# Redesigning a minibinder against tail completion protein gp17

The binder covered a mixed surface of the bacterial tail completion protein gp17: an acidic stretch of helix and loop, neighbouring strands, and a patch of nonpolar side chains beside exposed lysines. It had 74 residues and met the target with two helices.

Target sequence: MIKKINLIDLHEAIKNKLEEKTDLRAYDVVPEDVKAPFLSLQCVGKEDSSTKTMFIEKFMFYIHCFAEGDSSTKIYDVINKVEEALTEDIELPSEYNLVNQVEEGIVQIITETETFEKRAILEYSFNICYGFKCKI

Starting binder: VIEYYYYDEEEDIIDFLMFMAQMIQQMINQFRYLMKRADKKGDKKKKKKIKKNFKKKFKKFKKLYEEFLELFLP

Structure prediction before any mutation:
């Protein structure tokens, strides 16, 4: 019986790696009164990425980077911290096999008009293999 | 009926080997990129970590290959 990873476990693994390596908090829901810099995680989807012989799912996440907007250097520093942190694979429970972790790139860099905070959206994908298929 | 595989041995082997080749090529490309980046910064600690992570990933693919052989070519 193949047990698929749940999103809670995957989210926690990404959060833990980011917080450990960047020293920034990574939120699911950003609390009020949180001051930049910080991170927010968003699962944007998953899709079947199976091969003929293997059962694989691809999970896509956005990592939102937040920085004070008084300088572009600050958002670039946060981006660099996330990119450096995720040069290492996330750590999953041993029953799951992470076969690929991909830095998809920067989706967007935005300046919020009301707050003048800067926000960058980075996309990462995670391919998780659950095992080999049985042939009929 | 219990377990019956009506498999095409050649197709299954080719499919798996193509997947492995793609993953290894991506791993090599990432390794080269990260090593060049670390070289430009003169970061010896980062270079050592990159090599360690590469070895760890390679071991995972070797284990996956061995598992394929046991299940599909017993």

All structures and shifts in binding described here were computed, and none was measured. Each candidate was built from the baseline, the best design so far, and compared with it. Headings give binder positions.

## Y to T at position 5, Y to D at 6, D to E at 15, L to M at 64

The binder's Y5 and Y6 lay against target C134, K135 and I136. Its D15 hydrogen-bonded to the target's K52 backbone, and its L64 touched target M54 and F132. The candidate scored below the baseline. No reliable pose emerged, so the cause could not be traced.

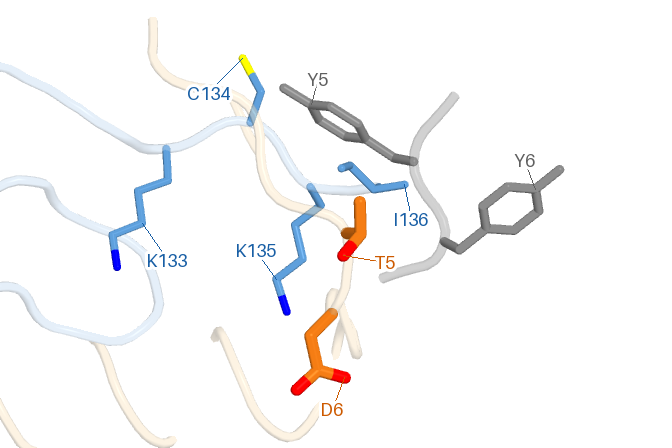
Y to T at position 5 and Y to D at 6, overlaid on the earlier pose near target K133 to I136, with old side chains gray, new ones orange and target residues blue. The close-ups each come from a single predicted structure, whose polar contacts are dashed; the text goes by what most predictions agree on, which may be fewer bonds.

## Y to D at position 6, E to D at 11, Q to E at 26, K to T at 57

Binder Y6 touched target I136, while E11, Q26 and K57 made polar contacts with target K52, N100 and D89, respectively. Predicted affinity was lower. E26 kept its hydrogen bond, but the shorter D11 and neutral T57 lost their salt bridges, a plausible cost.

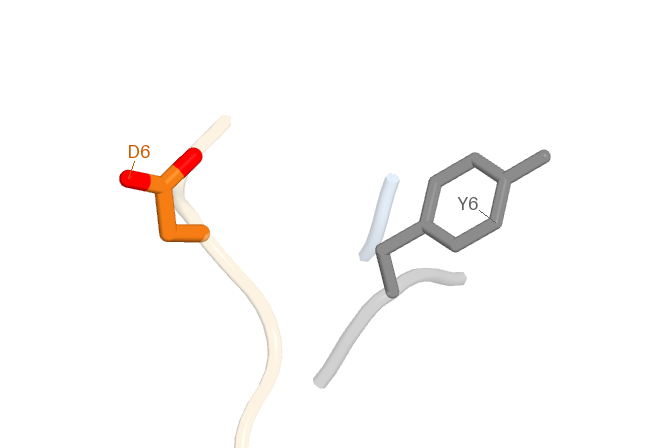
Y to D at position 6, with the old binder overlaid on the new pose and no target residue near enough to draw.

## Y to T at position 5, Y to D at 6, F to W at 19, F to L at 72

Besides the tyrosines near the target's tail, this candidate altered F19, which rested on target T51, M54 and I56, and F72, on target T53 and F132. It scored about level with the baseline and was not kept. W19 additionally reached target V99, perhaps offsetting the contact lost at the other positions.

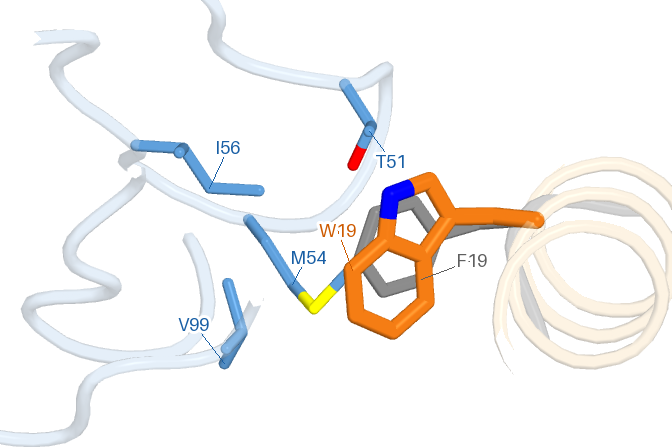
F to W at position 19, with target T51, M54, I56 and V99.

## Y to F at position 7, Q to N at 26

Binder Y7 leaned on target K135, and Q26 hydrogen-bonded to target N100. This pair scored below the baseline. F7 sat against target T53 and F132, while N26, one carbon shorter, apparently could not reach far enough to keep the bond.

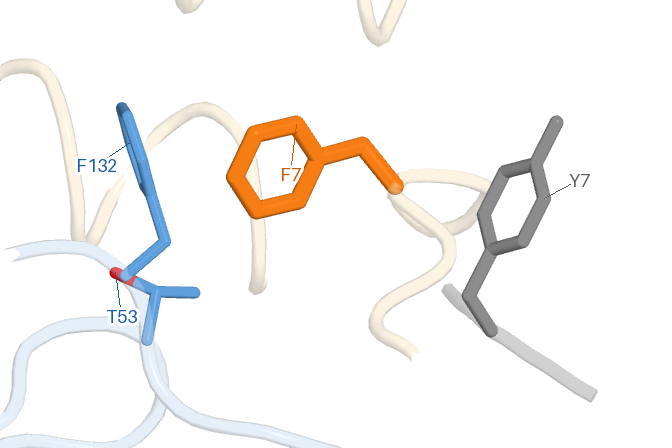
Y to F at position 7, with the old binder overlaid on the new pose, beside target T53 and F132.

## E to F at position 3, Y to R at 6, L to M at 34, R to K at 37

Binder E3 grazed target C134, Y6 touched target I136, L34 met target T87, and R37 paired with target E84. Predicted affinity fell. F3 gained a backbone hydrogen bond to target C134, K37 switched to target E83 and E103, and R6 made little contact. These mixed shifts offered no clear explanation.

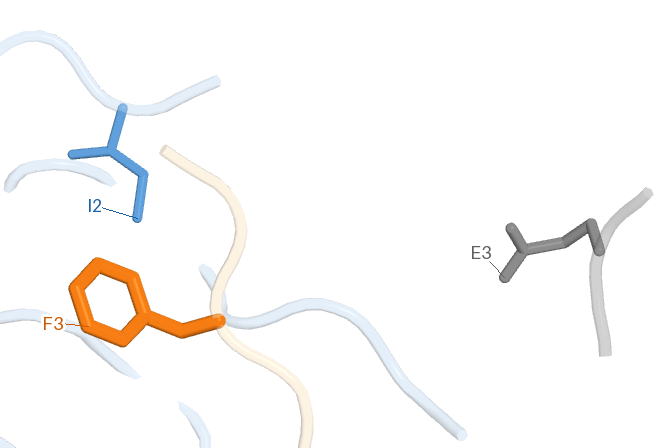
E to F at position 3, with the old binder overlaid on the new pose, near target I2.

## Y to T at position 5, Y to E at 7, K to T at 57, F to L at 72

The binder's aromatic residues here touched target T53, F132, C134 and K135, and its K57 paired with target D89. The candidate scored far below the baseline. Its placement was uncertain; removing rings and a salt bridge together may have left too little anchorage.

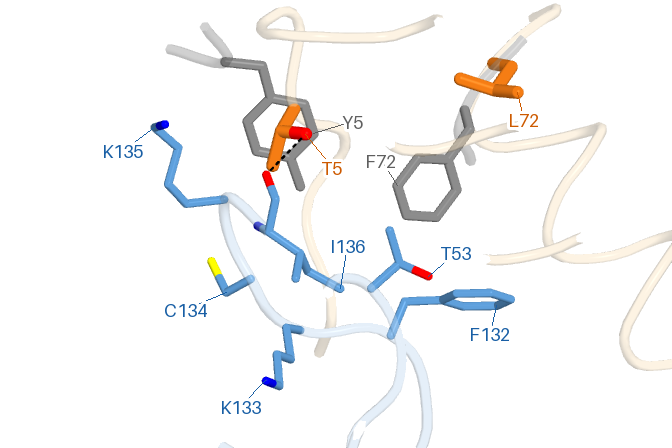
Y to T at position 5 and F to L at 72, with target T53 and F132 to I136.

## F to L at position 16, E to Q at 67, F to L at 68, F to M at 72

All these binder residues touched target F132. Predicted affinity was much lower. No dependable complex was modelled, suggesting that smaller aliphatic side chains substituted poorly for the rings surrounding that phenylalanine.

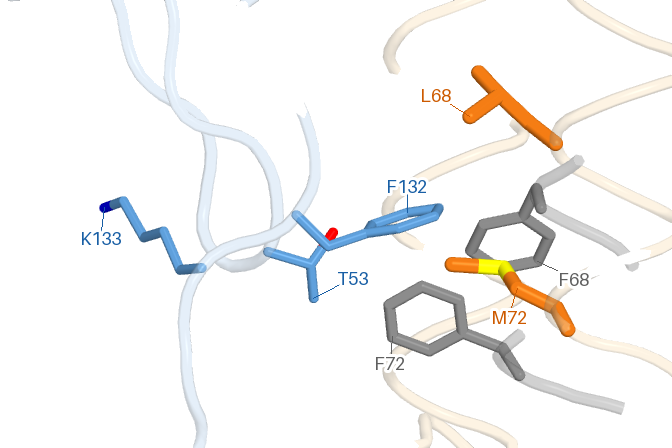
F to M at position 72 and F to L at 68, with target T53, F132 and K133.

## K to R at position 49, K to R at 57

Binder K49 formed a salt bridge with target E88 but sat near target K21, a like charge. Binder K57 paired with target D89. The candidate scored above the baseline and replaced it. R49 made only glancing contact, whereas R57 kept its salt bridge and added hydrogen bonds to target N100 and the Q101 backbone. Arginine's branched tip can serve several partners at once, which probably helped, although neither change was tested alone.

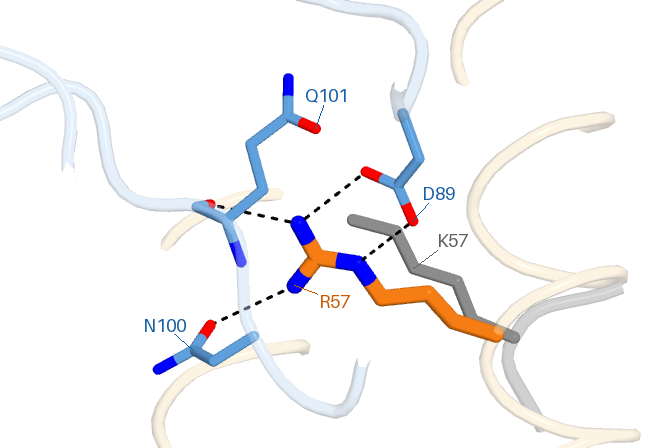
K to R at position 57, with target D89, N100 and Q101.

## N to E at position 53, F to Y at 68

Binder N53 hydrogen-bonded to target D89 and touched E88, while binder F68 met target F132. Predicted affinity was lower. Y68 kept its contact, but E53 brought negative charge beside both target acids, possibly causing repulsion.

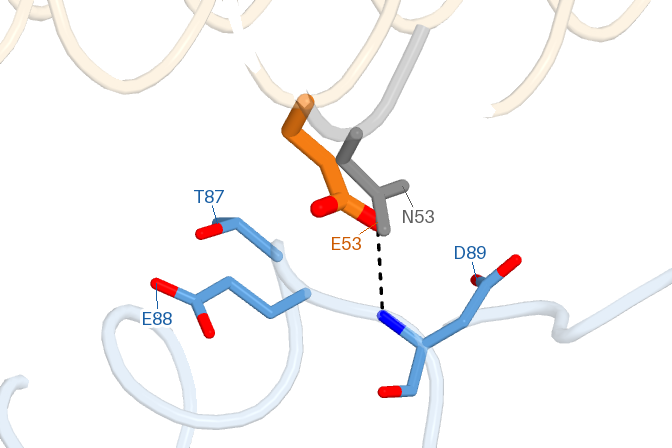
N to E at position 53, with target T87, E88 and D89.

## E to K at position 3, E to L at 11, K to R at 41, N to D at 53

Binder E3, E11 and K41 formed salt bridges with target K133, K52 and E84, respectively, and binder N53 bonded to target D89. This candidate scored far below the baseline. The pose shifted, both pairings with target lysines vanished, and D53 sat near target E88. Poorer charge matching was a likely contributor.

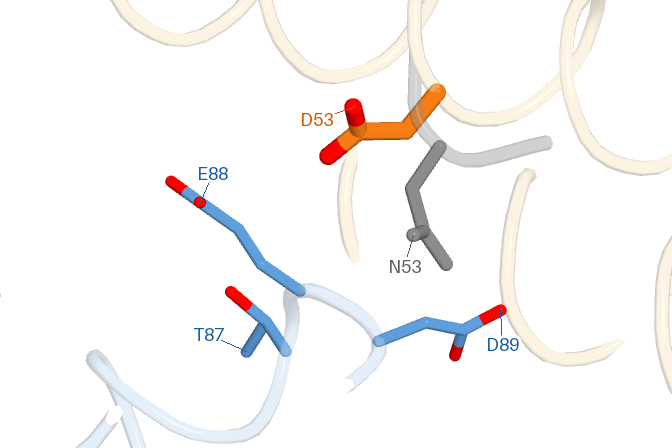
N to D at position 53, with target T87, E88 and D89.

## Y to K at position 5, E to K at 11, F to M at 16, R to E at 57

Binder Y5 lay along the target's tail, and F16 touched target M54 and F132. Binder E11 and R57 paired with target K52 and D89. Predicted affinity dropped sharply. No trustworthy pose was found, but the charge reversals would have turned attraction into repulsion.

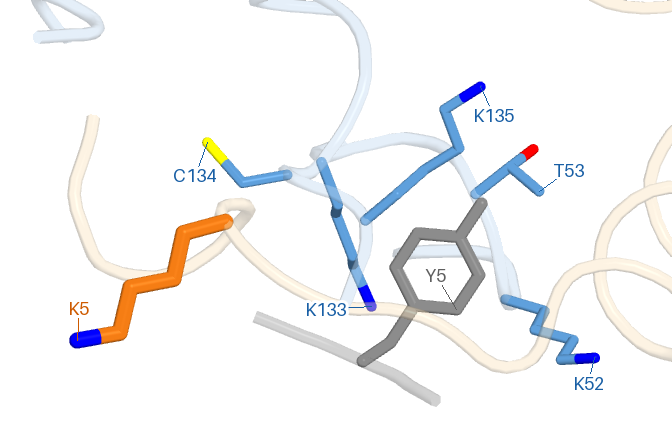
Y to K at position 5, overlaid on the earlier pose, with target K52, T53 and K133 to K135.

## E to K at position 3, D to S at 15

Binder E3 paired with target K133, and D15 hydrogen-bonded to the target's K52 backbone. The candidate scored below the baseline. K3 kept a backbone bond but lost the salt bridge, and S15 only brushed the target, suggesting that acids suited these lysines better.

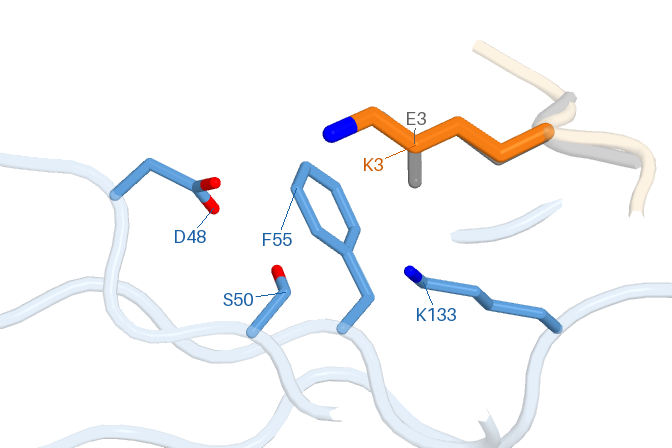
E to K at position 3, with target D48, S50, F55 and K133.

## F to W at position 19, M to V at 27, L to H at 34, F to Y at 68

Binder F19 rested on target T51, M54 and I56, while M27 had no consistent partner. Binder L34 and F68 touched target T87 and F132, respectively. Predicted affinity was higher, and all four changes were carried forward. W19 again reached target V99, H34 added a hydrogen bond to target E103, Y68 also met target T53, and V27 skimmed target N100. Broader ring coverage and a polar partner for the acid plausibly shared the credit.

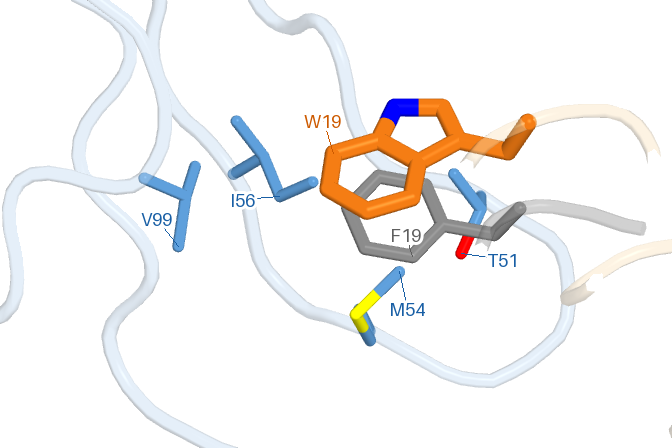
F to W at position 19, beside target T51, M54, I56 and V99.

## N to E at position 53, K to R at 60

Binder N53 now bonded to target T87, while K60 engaged target D89 and the L98 backbone. The candidate scored above the baseline and took its place. R60 retained those interactions, lay against target L98 and V99, and added a bond to the V99 backbone. E53 again faced target E88, so the arginine was the likelier source of the gain.

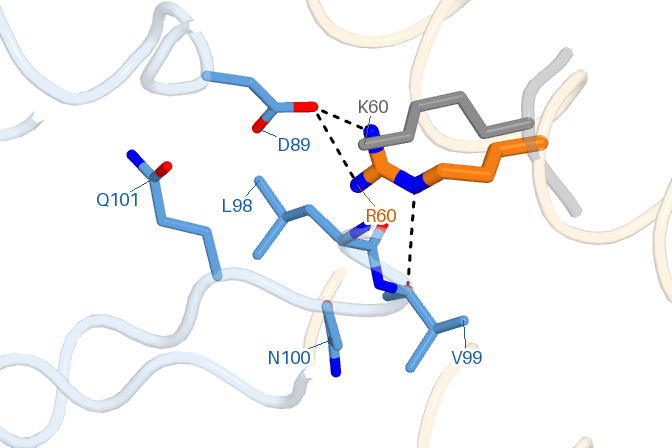
K to R at position 60, with target D89 and L98 to Q101.

## R to K at position 60, F to M at 61

Binder R60 linked target D89, L98 and V99, and F61 touched target N100. Predicted affinity declined. K60 lost the bond to V99 and M61 made scant contact; either loss could have mattered.

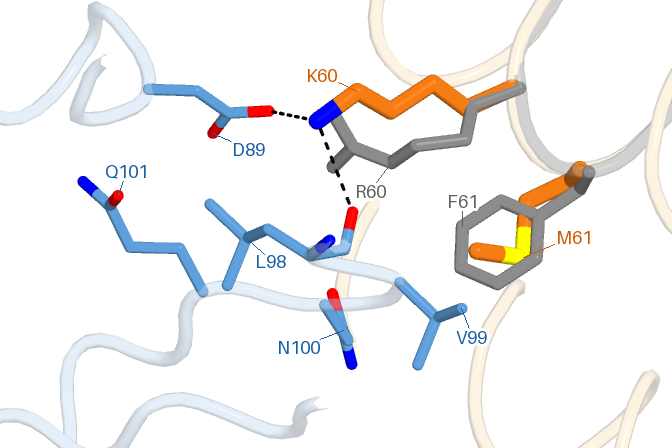
R to K at position 60 and F to M at 61, with target D89 and L98 to Q101.

## E to L at position 53, R to M at 60

Binder E53 lay beside target E88, and R60 bonded to target D89, L98 and V99. The pair scored far below the baseline. L53 removed a like-charge contact, but M60 merely touched V99. Losing the salt bridge and backbone bonds probably dominated.

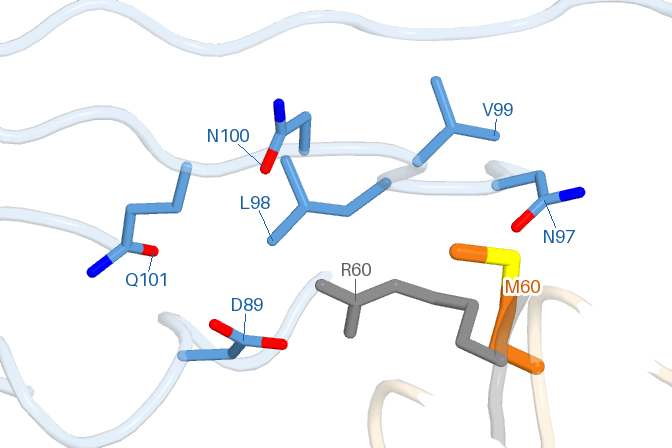
R to M at position 60, with target D89 and N97 to Q101.

## M to I at position 23, R to K at 57

Binder M23 touched target N100, while R57 now bonded to the target's L86 and T87 backbone as well as D89. Predicted affinity was much lower. I23 kept its contact, but K57 retained only the salt bridge, suggesting that charge alone could not replace arginine.

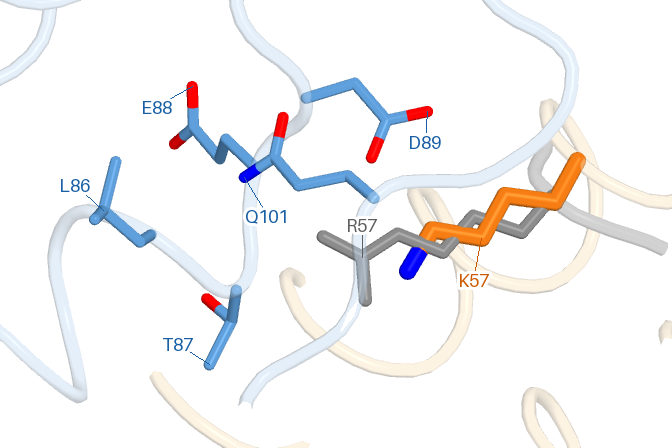
R to K at position 57, with target L86 to D89 and Q101.

## Y to R at position 68, L to G at 71

Binder Y68 covered target T53 and F132, and L71 also met F132. The candidate scored well below the baseline, a large loss. R68 touched only F132, while G71 and the neighbouring binder F72 lost contact. Glycine may also have loosened the helix.

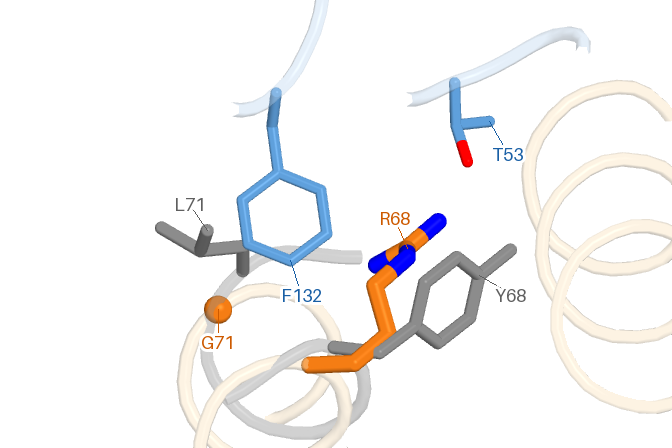
Y to R at position 68 and L to G at 71, with target T53 and F132.

## V to A at position 27, Y to I at 68

Binder V27 skimmed target N100, and Y68 spanned target T53 and F132. Predicted affinity fell steeply. A27 lost contact and I68 no longer reached T53, consistent with a preference for a ring at 68, though the alanine may have contributed.

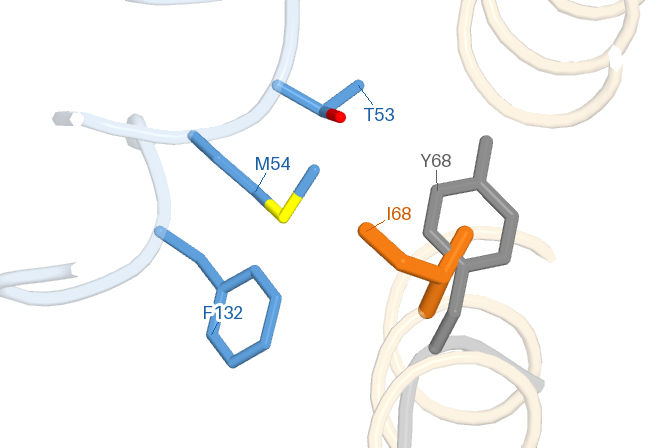
Y to I at position 68, with target T53, M54 and F132.

## The resulting design

The best design was the candidate that introduced E53 and R60 and also carried W19, V27, H34, R49, R57 and Y68. It scored far above the starting binder, with a confidently predicted interface.

Final binder: VIEYYYYDEEEDIIDFLMWMAQMIQQVINQFRYHMKRADKKGDKKKKKRIKKEFKKRFKRFKKLYEEYLELFLP

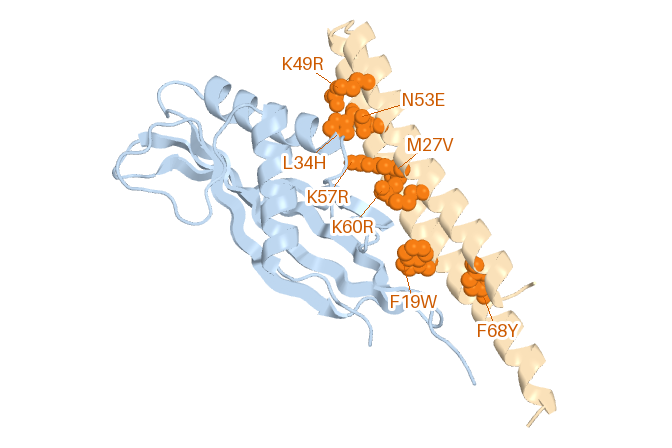
The whole final complex, with the target pale blue, the binder pale orange and side chains differing from the start as orange spheres.

## What the target wanted from a binder

Because the changes came in groups, preferences at single positions remained inferences. The predictions favored arginine at binder positions 57 and 60, where it could pair with target D89 while bonding to nearby backbone. They also favored large nonpolar surfaces: tryptophan at 19 over target M54, I56 and V99, phenylalanine at 16 against target M54, and an aromatic residue at 68, supported by L71 and F72, around target F132.

Polar contacts completed the modelled interface. Acids at binder positions 11, 12 and 15 faced target K52, binder Q26 reached target N100, and binder Y33, H34 and R37 engaged target E83 and E103. The predictions argued against reversing matched charges, shortening polar side chains that had to reach a partner, replacing the arginines at 57 and 60, or stripping bulk from around target F132.